Interviewer: The target is a proteinase inhibitor from Dickeya chrysanthemi, with this sequence: SSLRLPSAAELSGQWVLSGAEQHCDIRLNTDVLDGTTWKLAGDTACLQKLLPEAPVGWRPTPDGLTLTQADGSAVAFFSRNRDRYEHKLVDGSVRTLKKKA

The starting design is a 69-residue minibinder: MKANLSEKQVYKFIKEFKLHDQQKKREGVSPEELKEKRQAWFEYRQGFPFESPELQALFEELFNEIVAQ

Where does it sit?

Designer: On a patch of strands and loops. The binder's first helix runs past target R59, F77 and K88, while its second meets target L3, P62 and D63. The structures are computed, and every verdict on binding is a prediction from the modelled interface, not a measurement.

Interviewer: What does E16G/K24Y do in the first helix?

Designer: It is predicted to weaken binding. Glycine gives up E16's salt bridge to target R59 and hydrogen bond to target T66. Tyrosine lies against target F77 and S79 but loses K24's salt bridge to target D63. Either substitution could be responsible, and the start remains the working design.

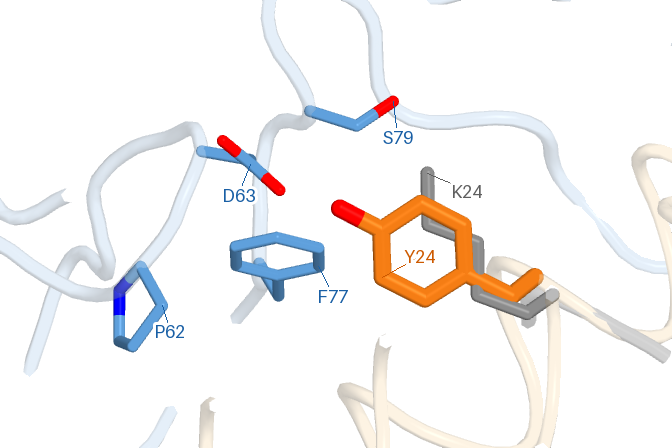
K24Y near target D63, F77 and S79, with the old side chain gray, the new one orange and target residues blue. These views use one predicted model apiece and draw its polar contacts as dashes; a bond that most other predictions lack is treated as absent in the text.

Interviewer: And H20N/E43Q?

Designer: The modelled interface deteriorates. Asparagine keeps histidine's contacts with target D63 and F77, and E43 only grazed target S2. However, binder Q23 trades its hydrogen bonds to target E86 and H87 for others, which may be the cost. Neither substitution is kept.

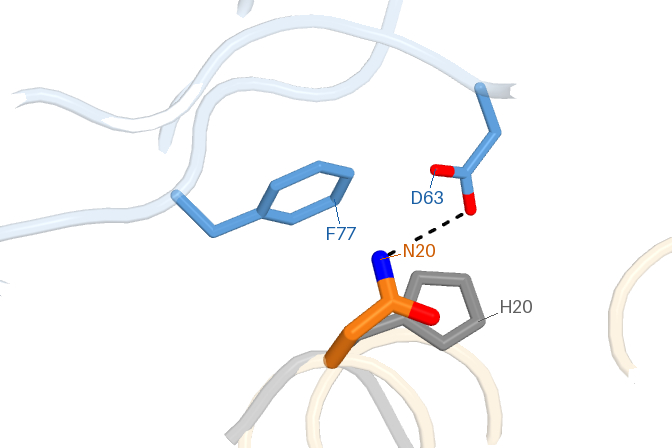
H20N beside target D63 and F77.

Interviewer: What about H20T?

Designer: This variant is predicted to bind more tightly and becomes the working design. Threonine drops the hydrogen bond to target D63 but still rests on target F77, while binder K24 settles against D63. A compact side chain with a methyl group may suit that aromatic surface.

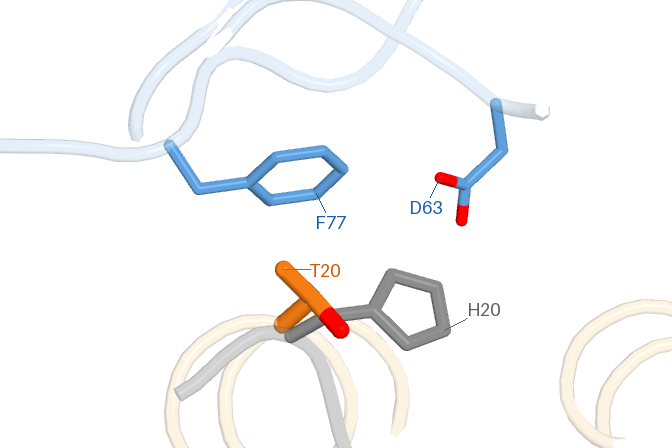
H20T beside target D63 and F77.

Interviewer: How does K2N/Y11R/F48Y fare?

Designer: It is computed to be favorable, and all three carry forward. Binder positions 2 and 11 have no lasting target contact, and loop residue 48 only brushes target T36 with either ring. The contacts don't explain the gain.

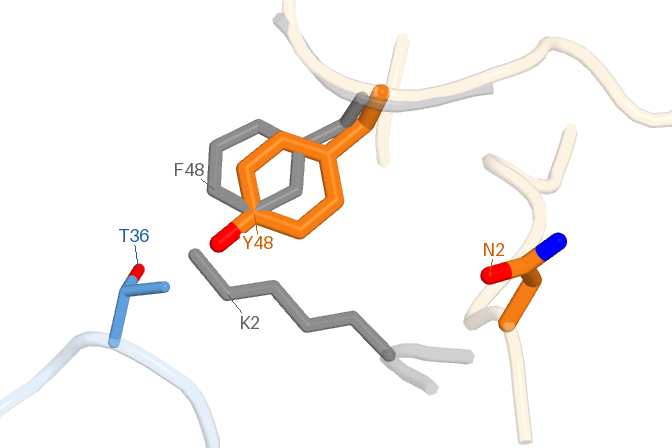
F48Y and K2N, with target T36.

Interviewer: What happens with R38Q/E61K?

Designer: Predicted binding is about the same, so the working design stands. These positions, in the second and third helices, engage the target neither before nor after. Elsewhere, the salt bridge to target D63 passes from binder K37 to K24, perhaps an even trade.

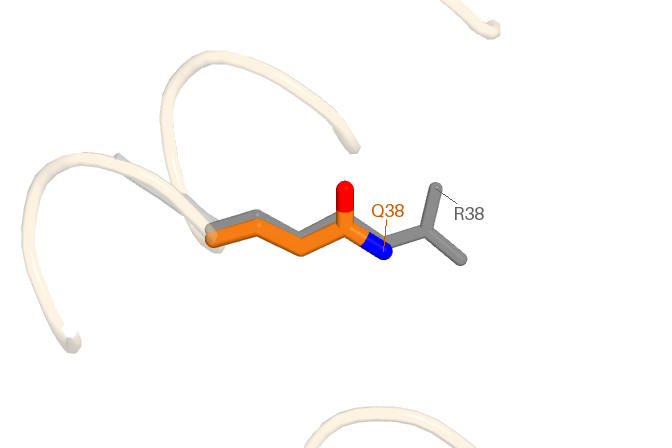
R38Q, with no target residue close enough to draw.

Interviewer: And R26A?

Designer: That variant is predicted to bind more weakly and is dropped. Arginine reached from the first helix to hydrogen-bond with the backbone of target K88 and lean on target V90. Alanine is too short for either, and binder Q23 also loses its bonds to target E86 and H87.

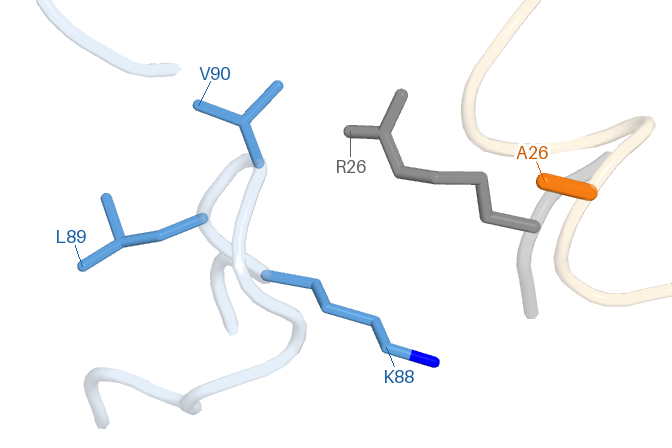
R26A near target K88, L89 and V90.

Interviewer: What does E36V do in the second helix?

Designer: It is computed to be strongly unfavorable, with no reliable placement of the binder. E36 only skimmed target S1 and L3, so its contacts don't explain this. Valine's low helix propensity might contribute.

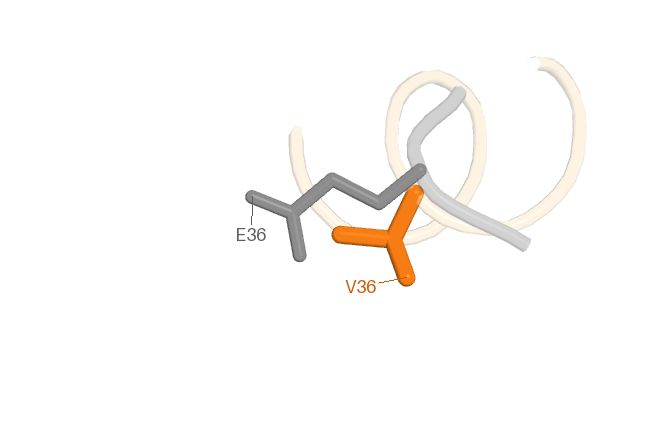
E36V, with the old binder overlaid on the new pose.

Interviewer: How about Q23H/A40F?

Designer: Predicted binding is far weaker, and the pose is too uncertain to read new contacts. Q23 had hydrogen-bonded to target H87 and the backbone of target E86, while A40 sat against target L3. Histidine may miss those bonds, or phenylalanine may crowd the second helix's approach.

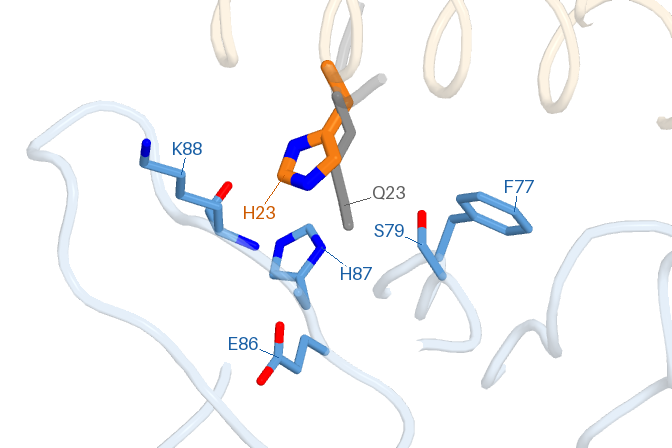
Q23H among target F77, E86, H87 and K88.

Interviewer: And E36V/W41R/Y48L?

Designer: The modelled interface deteriorates sharply. Arginine forms a salt bridge with target D63 but loses tryptophan's packing on target P62, and binder Y44 leaves that proline too. Leucine loses a faint contact with target T36. Since E36V was damaging alone, W41R can't be singled out.

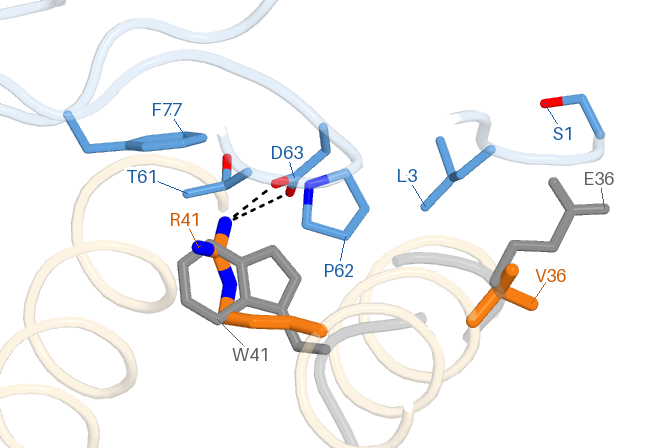
W41R and E36V, with target L3, T61, P62 and D63.

Interviewer: What comes of R45L/I66V?

Designer: The pair is predicted to strengthen binding and joins the working design. Neither position, in the second and third helices, holds onto the target. Yet binder F13 now packs against target T36 and R59, and binder K12 gains a salt bridge to target D71. The effect seems indirect, perhaps through how the helices settle.

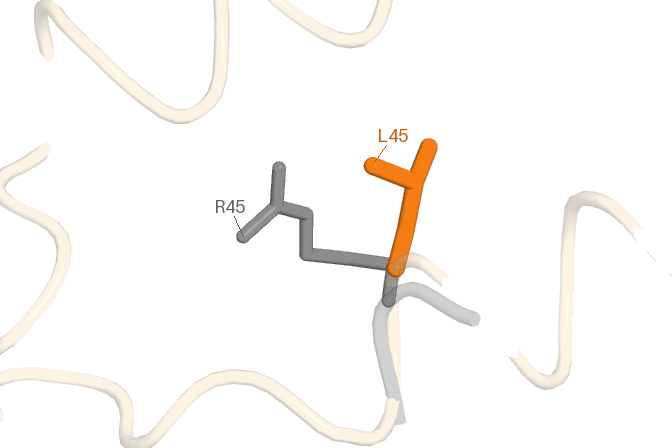
R45L, with no target residue within drawing range.

Interviewer: What about M1L/T20V/K24M?

Designer: Predicted binding hardly changes, and none is kept. Leucine adds target V32 to the N-terminal contacts, and valine covers target F77 as threonine did. Methionine loses K24's contacts, including the salt bridge to target D63. Gains and losses may cancel.

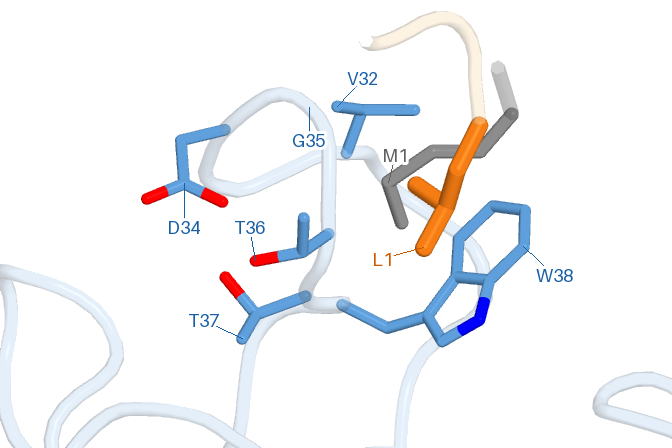
M1L near target V32, G35, T36, T37 and W38.

Interviewer: And T20Y/Q23M/K37R?

Designer: This variant is predicted to bind much more weakly. Tyrosine gains a hydrogen bond to target D63, and arginine retains a salt bridge there. Methionine still touches target F77 but forfeits all of Q23's hydrogen bonds. That loss is a plausible cause, though tyrosine's bulk could also matter.

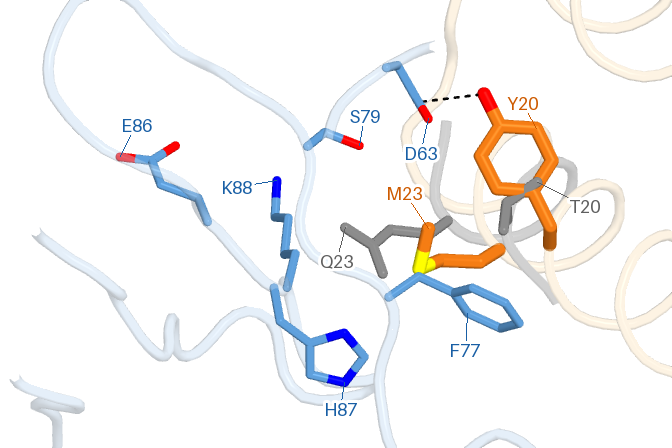
Q23M and T20Y, with target D63, F77, E86 and H87.

Interviewer: How does E36W/K37R/A40V turn out?

Designer: It is computed to be unfavorable. Tryptophan adds contacts with target S1 and L3, while arginine and valine preserve their predecessors' partners. But binder K12 and K24 lose salt bridges to target D71 and D63, respectively. Extra bulk on the second helix may shift the first.

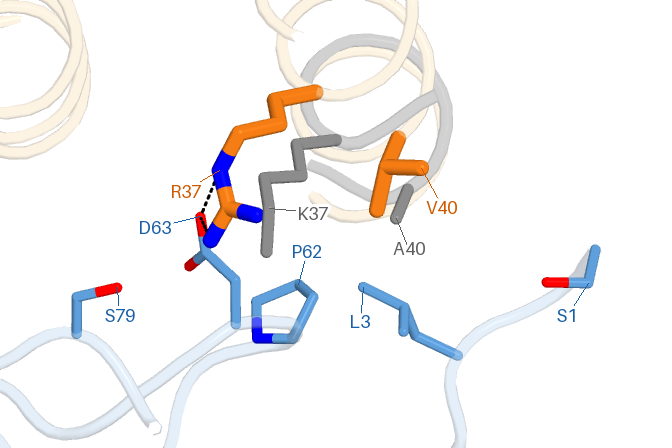
K37R and A40V near target L3, P62 and D63.

Interviewer: What does Q23M/A40V/W41Q do?

Designer: It is predicted to weaken binding greatly, leaving no trustworthy pose. Methionine cannot make Q23's hydrogen bonds, and glutamine lacks the broad ring that W41 laid over target T61 and P62. Both helices may lose their footing together.

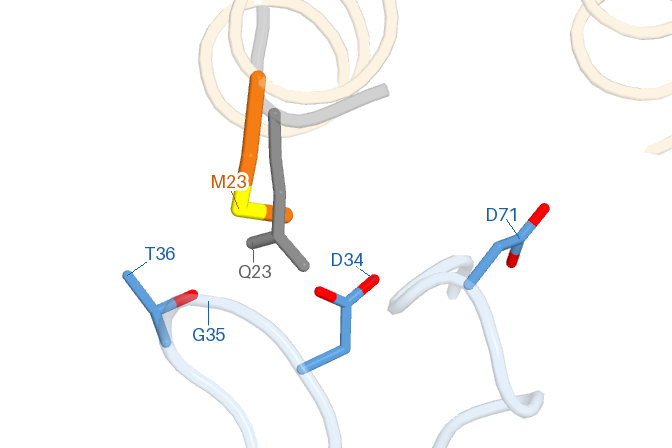
Q23M, with the old binder overlaid on the new pose and target D34, G35, T36 and D71 drawn.

Interviewer: And K24M/K37L/W41Y?

Designer: Predicted binding falls steeply, and the binder's position is uncertain. Both lysines had formed salt bridges with target D63, and tryptophan had donated a hydrogen bond to it. K24M was tolerated in another combination, so the trouble may lie in the other substitutions or in changing all these partners at once.

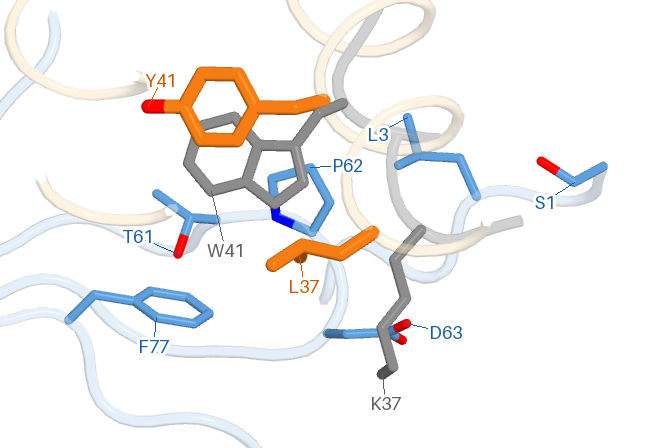
W41Y and K37L, with target T61, P62 and D63.

Interviewer: What about R38Q alone?

Designer: The modelled interface improves slightly, and this becomes the working design. Position 38 still stays off the target, but binder Q23 gains packing against target K88 and binder K24 bonds to target S79, while other contacts lapse. It was neutral alongside E61K in an earlier background, so the benefit may depend on context.

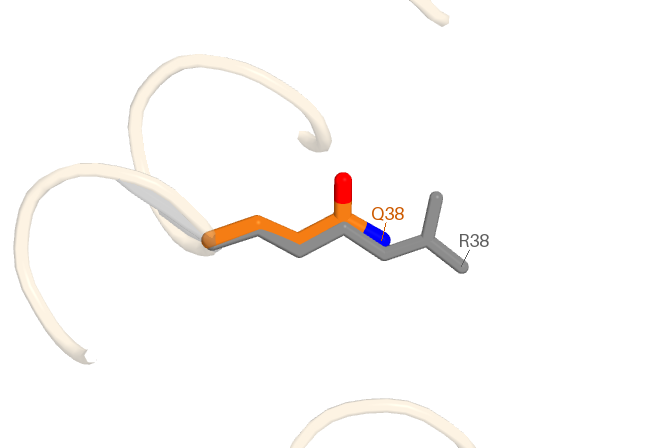
R38Q, with no target residue near enough to show.

Interviewer: And M1Y?

Designer: It is predicted to bind more weakly and is set aside. Methionine touched target G35, whereas tyrosine finds no stable partner. Binder K12 also loses its salt bridge to target D71, and binder Q23 its bond to target E86, suggesting a wider shift.

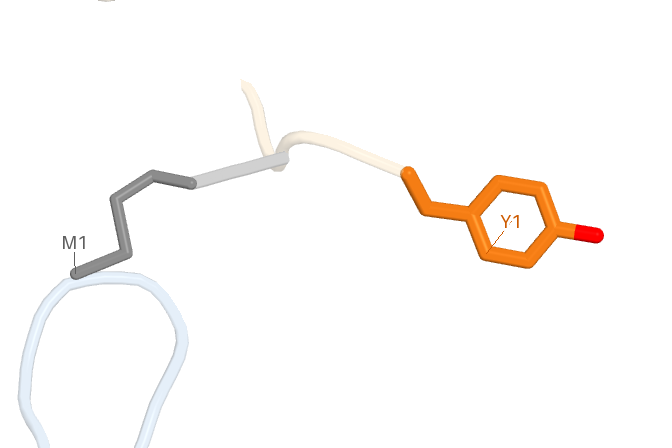
M1Y, with the old binder superimposed on the new pose.

Interviewer: How does M1N/K24S/A40F fare?

Designer: It is computed to be highly unfavorable. Asparagine keeps the contact with target G35, but serine loses K24's reach to target D63 and S79. Phenylalanine adds target R4 to alanine's contacts. Both variants containing A40F fare very poorly, which suggests crowding, though neither isolates it.

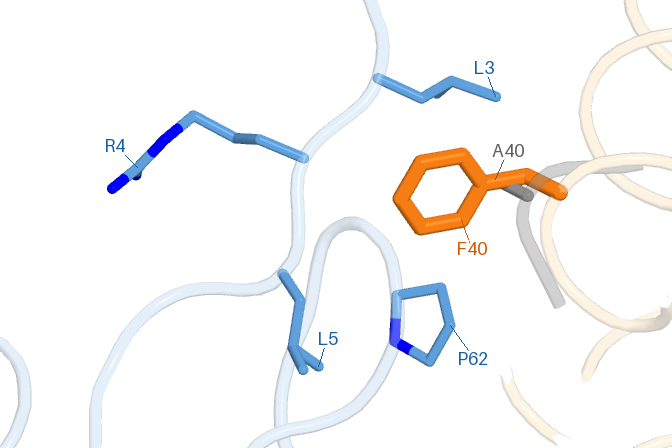
A40F beside target L3, R4, L5 and P62.

Interviewer: Which design comes out best overall?

Designer: The one carrying K2N/Y11R/H20T/R38Q/R45L/F48Y/I66V. It is predicted to bind far more tightly than the start, with a confidently modelled interface. Its sequence is: MNANLSEKQVRKFIKEFKLTDQQKKREGVSPEELKEKQQAWFEYLQGYPFESPELQALFEELFNEVVAQ

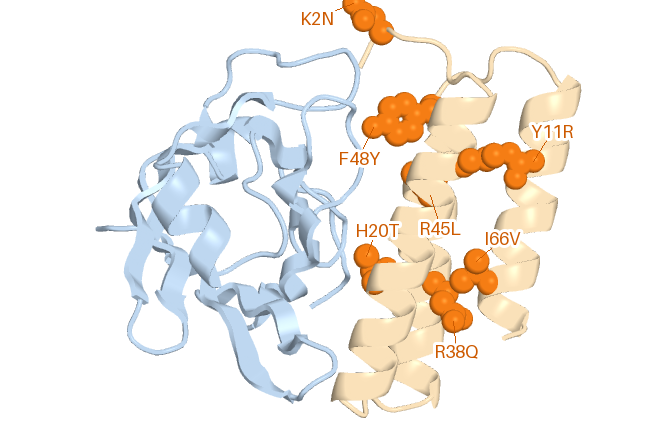
The final complex, with the target pale blue, the binder pale orange and side chains that differ from the start as orange spheres.

Interviewer: So what does this target want from a binder?

Designer: On the first helix, the predictions favor a compact residue such as threonine at 20 against target F77, surrounded by longer polar side chains. Glutamine at 23 bonds to target E86's backbone and H87, and arginine at 26 reaches target K88's backbone. Binder K12 and E16 pair with target D71 and R59, respectively, while binder F13 covers target T36.

On the second helix, they favor a small alanine at 40 against target L3, and aromatic W41 and Y44 around target P62. Binder K37 and W41, joined by K24, surround target D63.

They argue against valine at 36, tyrosine at 1 and alanine at 26. Less directly, because the evidence comes from combinations, they discourage bulk at 40 and replacing E16, Q23 or W41. Positions off the interface deserve attention too, since several predicted gains arise there.